Mutating a nanobody against a Stage 0 sporulation protein A homolog

The target is a Stage 0 sporulation protein A homolog from Bacillota, possibly just one domain of it. Its site combines a helical face, bearing both hydrophobic and acidic side chains, with a largely hydrophobic strand and its surroundings.

Target sequence: MADKILVVDDEKEIADLVALYLENENYQVFKYYNGMDALRCIEQEDLDLAILDIMLPDISGLTLCRKIREKYTQEHAAADEDVIVHSGLVLNARTHECFLNEKPLSLTPTEFSILLILCRSKGEVVSSEELFHQIWKDEYYSKNNNTITVHIRHLRAKMGDSFEHPKYIKTVWGCGYKIENDC

The binder is a 124-residue nanobody with this starting sequence: QVQLVESGGGSVQAGGSLRLSCAASGSTDSINLMAWFRQAPGKGREGVAVIGRNPRYADAVKGRFTISQDNAKNTLYLQMNSLKPEDTAMYYCAALVLIPFGGGLRLLLPKVYWGQGTQVTVSS

Computed backbone of the complex, before any changes:
């Protein structure tokens, strides 16, 4: 029985290109141009792989990703996630790649690590000292205490995030930083 | 990042031939698929040919166009024979990169890189 692959992209030329490639390699392809049809497929089929666009016209690719994870978590009771998806933000911990609204962000390793730690903290506040410790594994030093603030400023600039009206990274005065839990 | 540069376009009489080239540079080892697309004036962009284990073609070009690849040079070609006025379009090279996400189910994000295009004009 051929491997079953879901392909979802509202840009028809892209979805068609991916499906044609996979069919030429003898895979069974389920191709859709919107999230609602893809959701039905996820519920009805036992899929081996999913190739999906995050920005879909009807429902968020985050919703599809969550449904996929919910359906298949029984096989991985304590599954470790290499990929974080949060309100248009996508991080791949294995490759250190980051996307915001399907556009790549060119992050330094430190900027990526900060973003990943905040996303994994599920809405809890993470102090500058804790961020420093997790990234460098060293004791927090006074000469390094401004390093996190500088990286946060650069990270916000790259994300188009606002200090005054933050969408992603919120400052909690006297405590640290957080990213609200999306789920 | 992948950069694509097309060349080989131009004007030709009906029945003539052209050979398009697409040079890929940058992170070319990450490319999963390459293809040719075209866009005629006032129309949407449509697939023309896809390179793979077995090349695939749009019905309108079957038997006239041949897609090929020189992996050593990271170059994709489109040999266009028996050209017709309806083949007049801007021709684009495309490269697909599948970006892996982890988890229990393999999850990939598609990213397509496009060239600037090369114009093909076929006179009747």
């Amino acid at each position: 029985m051929a491997d079953k692959i879901l392909v979802v992209d509202d840009e028809k030329e892209i979805a068609d290109l991916v499906a044609l490639y996979l069919e030429n390699e003898n895979y069974q392809v389920f191709k859709y141009y919107n999230g609602m049809d893809a959701l039905r497929c996820i519920e009805q089929e036992d899929l081996d792989l999913a190739i999906l666009d995050i920005m879909l016209p009807d429902i968020s690719g985050l919703t599809l990703c969550r449904k996929i994870r919910e359906k298949y978590t029984q096989e991985h009771a304590a599954a470790d996630e290499d990929v974080i998806v949060h309100s248009g933000l996508v991080l791949n911990a294995r490759t250190h790649e980051c996307f915001l609204n399907e556009k790549p962000l060119s992050l330094t390793p430190t900027e990526f690590s900060i973003l990943l730690i905040l996303c994994r903290s599920k809405g809890e506040v993470v102090s500058s000292e804790e961020l420093f410790h997790q990234i460098w594994k060293d004791e927090y030093y006074s000469k390094n205490n401004n390093t996190i603030t500088v990286h946060i400023r650069h990270l916000r600039a790259k994300m188009g995030d606002s200090f005054e009206h933050p969408k992603y990274i919120k400052t909690v005065w006297g405590c640290g930083y957080k990213i609200e839990n999306d789920c | 990042q992948v950069q694509l540069v097309e060349s080989g376009g131009g004007s030709v009489q009906a029945g003539g031939s052209l050979r398009l080239s697409c040079a890929a540079s940058g992170s070319t080892d990450s490319i999963n698929l390459m293809a040719w697309f075209r866009q005629a004036p006032g129309k949407g962009r449509e697939g023309v040919a896809v390179i793979g284990r077995n090349p695939r073609y749009a019905d309108a070009v079957k038997g006239r166009f041949t897609i090929s690849q020189d992996n050593a040079k990271n170059t994709l070609y489109l040999q266009m024979n028996s050209l017709k006025p309806e083949d007049t379009a801007m021709y684009y090279c495309a490269a697909l990169v599948l970006i892996p996400f982890g988890g229990g189910l393999r999850l990939l994000l598609p990213k397509v890189y496009w060239g600037q295009g090369t114009q093909v004009t076929v006179s009747s």

Numbering runs sequentially along each chain and follows no antibody scheme. All structures and binding effects here are predictions from modelled interfaces, not measurements. Each step is compared with the baseline, the best design so far.

The first step pairs p.Arg53Asn in CDR2 with p.Leu107Asn in CDR3. Arg53 forms a salt bridge with the target's Glu25, while Leu107 rests against its Ala50 and Ile68. What the pair does, basically, is reduce predicted binding. No reliable pose emerges. Losing a charge pair and putting an amide among hydrophobic groups could both hurt, but their effects cannot be separated.

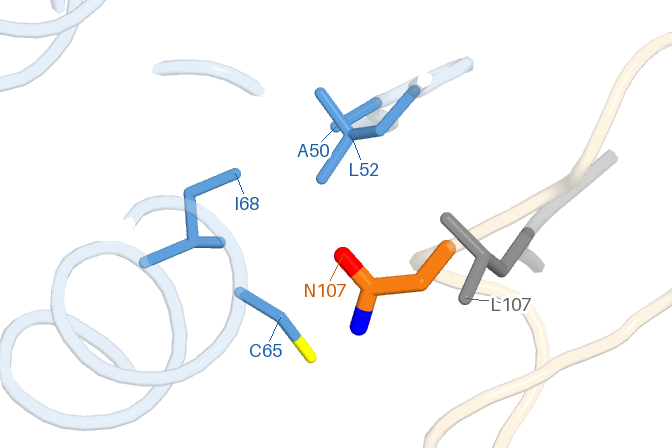
The p.Leu107Asn site, with the old side chain in gray, the new in orange, and target Ala50, Leu52, Cys65 and Ile68 in blue. In every panel, a dashed line is a polar contact in that particular model; only those that persist from model to model count as bonds in the text.

Next comes p.Leu96Ile, at a CDR3 residue touching the target's Val18. The predicted consequence for complex formation is no real difference. Isoleucine only grazes target Leu17 and Val18, and the binder's Arg45 loses its salt bridge to target Glu13. New contacts from binder Ala35, Val50 and Arg56 may compensate.

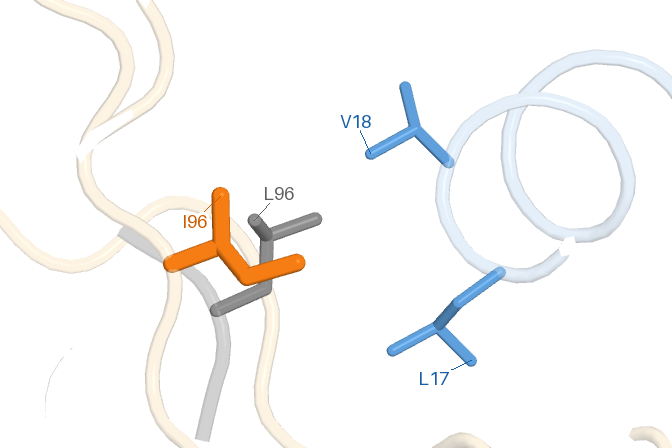
The p.Leu96Ile site beside target Leu17 and Val18.

The mutation p.Leu108Met changes a CDR3 residue that packs against the target's Leu49 and Ile51 and makes backbone hydrogen bonds to its Ala50 and Leu52, as paired strands do. If it is engineered into the binder, the target is expected to find an essentially unchanged partner. Methionine keeps all these interactions, probably because it is hydrophobic and has similar reach.

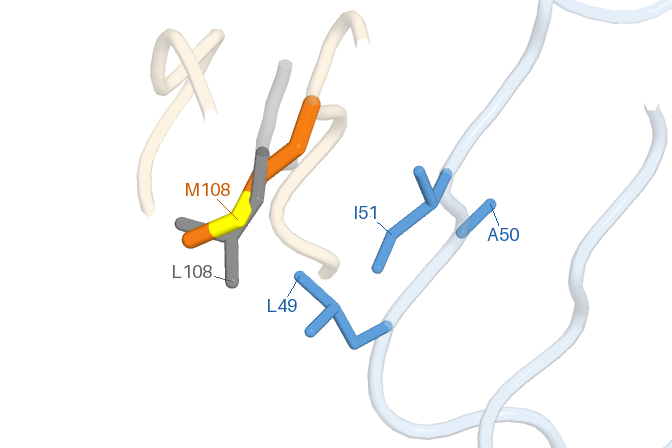
The p.Leu108Met site with target Leu49, Ala50 and Ile51.

In CDR1, p.Leu33Arg replaces a leucine lying against the target's Leu17 and Tyr21. Were the binder to take it on, the modelled result would be a loss of binding. The complex has no dependable pose, so its contacts are unknown. A long, charged side chain plausibly fits this hydrophobic patch poorly.

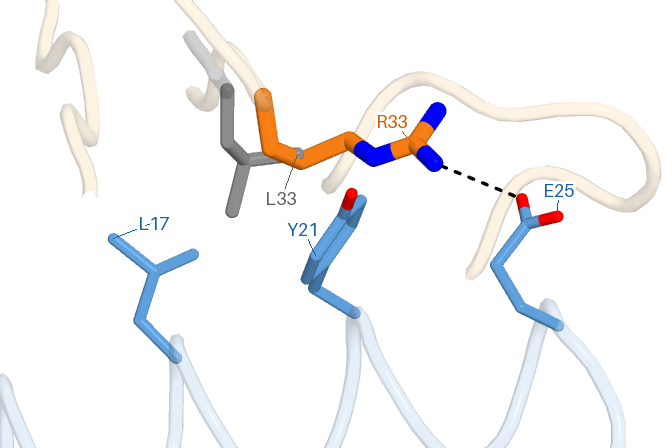
The p.Leu33Arg site near target Leu17, Tyr21 and Glu25.

With p.Gly102Ala, a methyl group is added where CDR3 just brushes the target's Val83. The computed binding outlook is likely neutral. Alanine only skims target Cys65, Val83 and Val85, apparently burying too little to matter, while contacts elsewhere are both gained and lost.

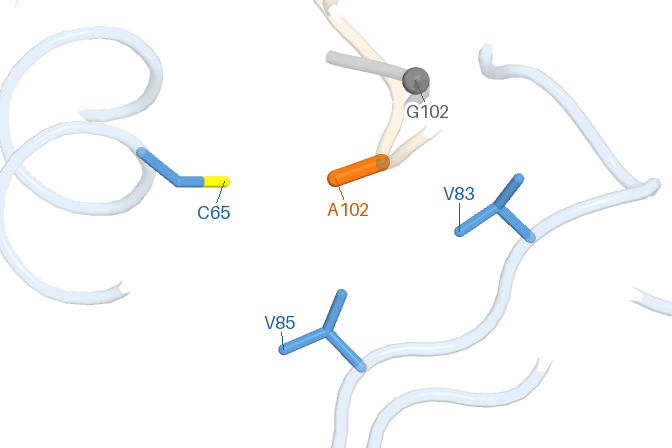
The p.Gly102Ala site with target Cys65, Val83 and Val85, the old binder overlaid on the new pose.

The next step combines p.Arg56Gln and p.Leu107Val. Arg56, in CDR2, leans on the target's Leu20, and Leu107 on its Ala50 and Ile68. Together the mutations render the binder more potent at binding in the prediction, and both enter the baseline. Gln56 keeps the contact with target Leu20 and adds packing and a hydrogen bond with Asn24. Val107 meets target Leu52, as does the binder's Pro110, while binder Phe101 gains target Cys65. An amide partner for an amide and a compact hydrophobic residue beside the strand both make sense, but neither can take the credit alone.

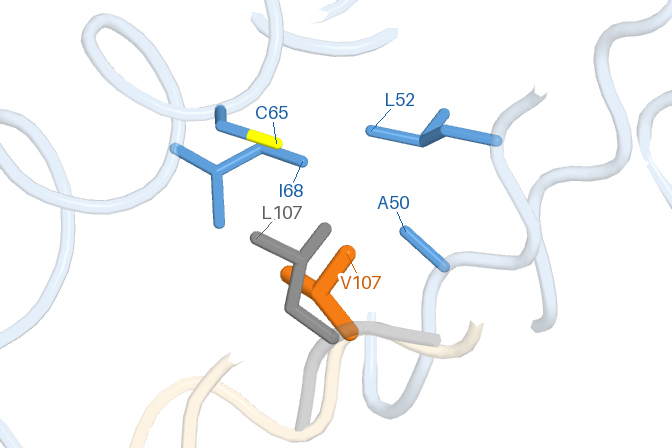
The p.Leu107Val site among target Ala50, Leu52, Cys65 and Ile68.

The mutation p.Phe101Leu removes a CDR3 ring that touches the target's Leu62, Cys65, Val83 and Val90. What it does, in the model, is leave binding about as it was. Leucine retains only target Val83, while the binder's Val107 picks up target Ile68. The ring's wider packing seems dispensable.

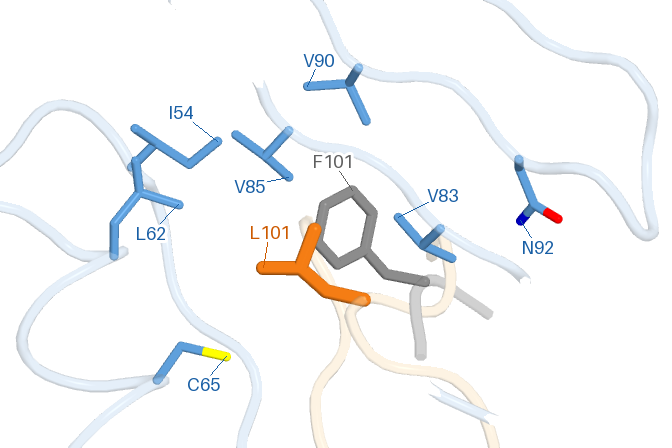
The p.Phe101Leu site with target Ile54, Leu62, Cys65, Val83, Val85, Val90 and Asn92.

Further along CDR3, p.Leu109Val shortens a side chain resting on the target's Ile54. Its predicted consequence for complex formation is a gain, and it joins the baseline. Valine keeps that contact, and the binder's Ala35 now meets target Leu17. The contacts explain little, though valine's preference for an extended backbone may support the adjacent strand pairing.

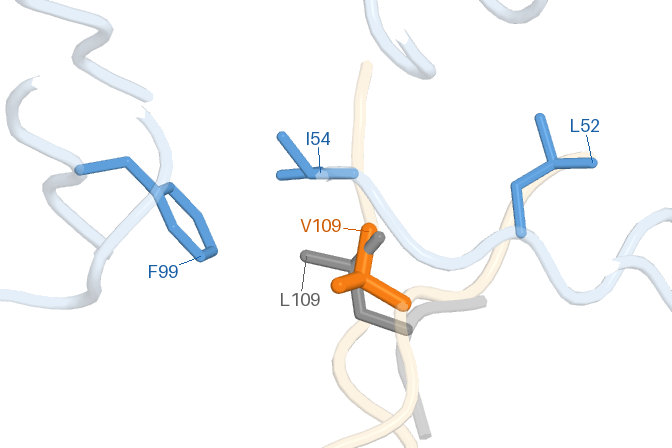
The p.Leu109Val site near target Leu52, Ile54 and Phe99.

Back in CDR1, p.Leu33Met alters the leucine lying on the target's Leu17 and Tyr21. With this mutation, the target is expected to find the binder a looser partner. Methionine touches the same residues, but the pose moves, parting binder Ala35 from target Leu17 and binder Trp114 from target Ile14. Since arginine also fares worse, leucine's compact shape may matter as well as its hydrophobicity.

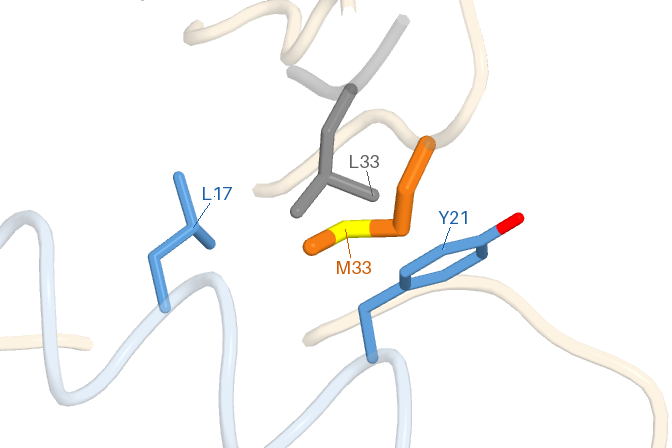
The p.Leu33Met site against target Leu17 and Tyr21.

Another step joins p.Asn54Glu with p.Leu108Lys. Asn54, in CDR2, has a backbone hydrogen bond with the target's Asn24, and Leu108 pairs with the target's strand while covering its Leu49 and Ile51. Were the binder to take on both, the predicted result would be weaker binding. Glu54 finds no stable contact, and Lys108 keeps the backbone bonds but loses the packing. Either could be responsible: one brings an acid near target Glu25, the other a charge to a hydrophobic surface.

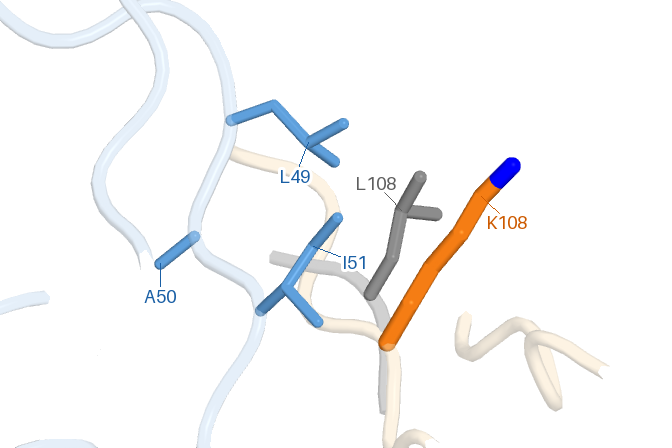
The p.Leu108Lys site with target Leu49, Ala50 and Ile51.

The mutation p.Gly102Arg puts a large side chain where glycine lightly touches the target's Cys65, Asp80 and Val83. The modelled outlook for binding is likely neutral. The pose shifts, and binder Phe101, Arg102 and Leu105 form backbone hydrogen bonds with target Arg69. As with alanine, this part of the loop seems to accommodate change without profiting from it.

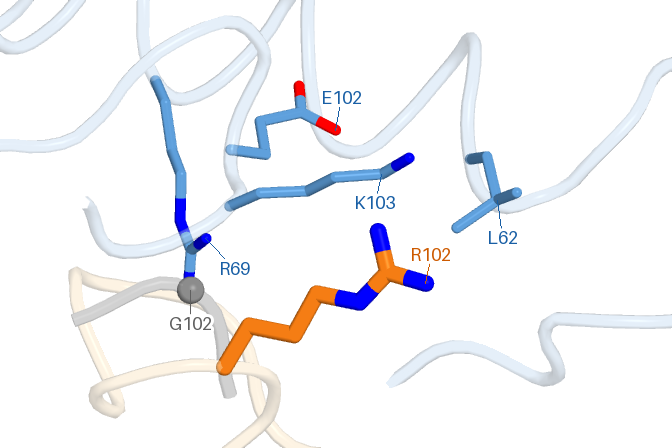
The p.Gly102Arg site with target Leu62, Arg69, Glu102 and Lys103, the old binder overlaid on the new pose.

Next door, p.Phe101Pro replaces the ring now contacting the target's Leu62, Cys65 and Val90. This renders the binder far less potent at binding, according to the prediction. Proline touches only target Val83, but so does the tolerated leucine, so lost packing is an incomplete explanation. More likely, proline's constrained backbone and missing amide hydrogen disturb the loop.

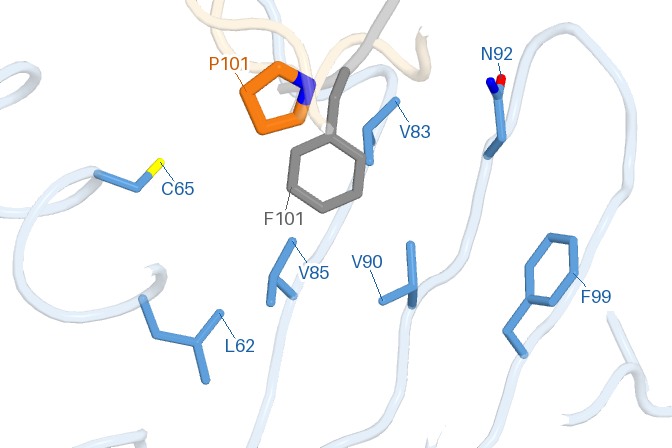
The p.Phe101Pro site with target Leu62, Cys65, Val83, Val85, Val90, Asn92 and Phe99.

The mutation p.Leu108Val trims the side chain spanning the target's Leu49 and Ile51. What it does is reduce computed binding. The backbone bonds and the contact with target Ile51 survive, but Leu49 is no longer reached, and binder Ala35 leaves target Leu17. Valine appears too short to cover both strand residues as leucine and methionine do.

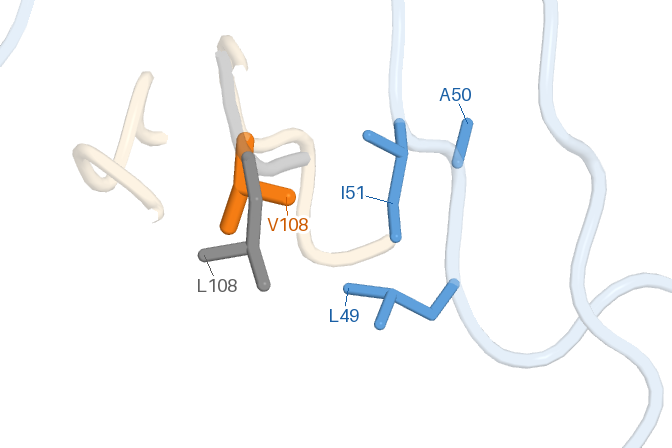
The p.Leu108Val site with target Leu49, Ala50 and Ile51.

With p.Leu98Phe, an aromatic ring replaces a CDR3 leucine that touches the target's Ile51. The expected consequence for complex formation is a gain, and the mutation is carried into the baseline. Phenylalanine reaches both target Val18 and Ile51, plausibly filling space between helix and strand. The pose adjusts: binder Phe37 gains target Ile14 and binder Val50 gains target Tyr21, while binder Leu33 and Asn54 lose their links to target Leu17 and Asn24, respectively.

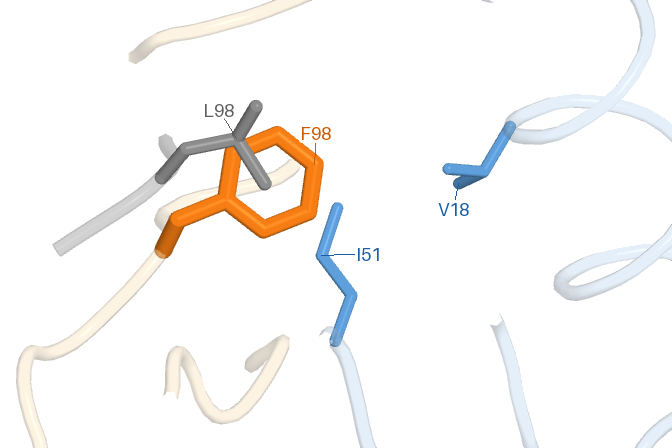
The p.Leu98Phe site with target Val18 and Ile51.

The mutation p.Leu108Ile moves the branch point of the side chain packed against the target's Leu49 and Ile51. If it is built in, the target is predicted to find the binder a looser partner. Isoleucine keeps the backbone bonds and target Leu49 but misses Ile51, and the binder's Phe98 loses both its contacts. Taken with valine, this suggests that branching next to the backbone fits badly here.

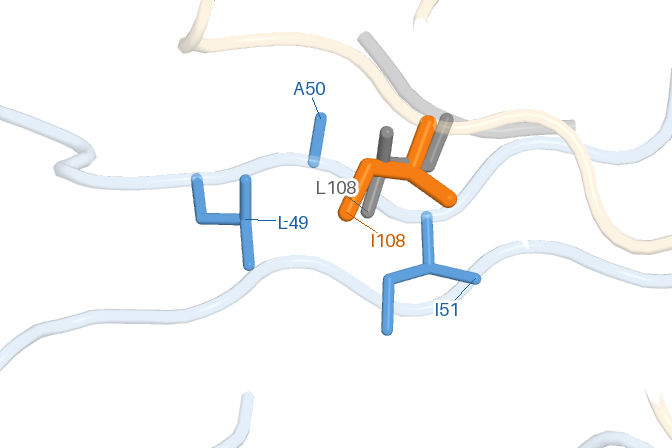
The p.Leu108Ile site with target Leu49, Ala50 and Ile51, the old binder overlaid on the new pose.

The best design carries p.Arg56Gln, p.Leu98Phe, p.Leu107Val and p.Leu109Val. It is predicted to bind far better than the start, with moderate confidence in its modelled interface.

Its sequence is: QVQLVESGGGSVQAGGSLRLSCAASGSTDSINLMAWFRQAPGKGREGVAVIGRNPQYADAVKGRFTISQDNAKNTLYLQMNSLKPEDTAMYYCAALVFIPFGGGLRVLVPKVYWGQGTQVTVSS

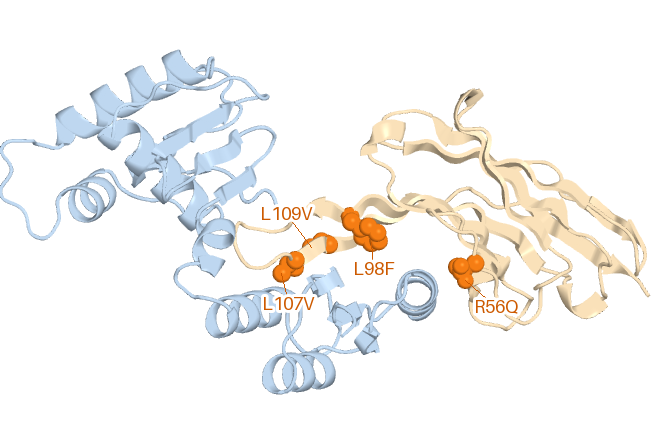
The final complex, with the target pale blue, the binder pale orange, and side chains that differ from the start as orange spheres.

For this target, the predictions favor a CDR3 whose backbone pairs with target Ala50 and Leu52, supported by well-fitted hydrophobic side chains. Binder position 108 wants leucine or methionine to cover target Leu49 and Ile51, position 98 an aromatic ring spanning target Val18 and Ile51, and position 109 a compact valine against target Ile54. On the helical face, they favor binder Leu33 against target Tyr21. Binder Gln56, bonding to target Asn24, and Val107 are favored as a pair, and binder Arg53 keeps its salt bridge to target Glu25, though it is never tested alone. Binder position 102 is permissive, and 101 accepts leucine. The predictions argue against proline at 101, valine or isoleucine at 108, and arginine or methionine at 33, as well as the combinations of Asn53 with Asn107 and Glu54 with Lys108.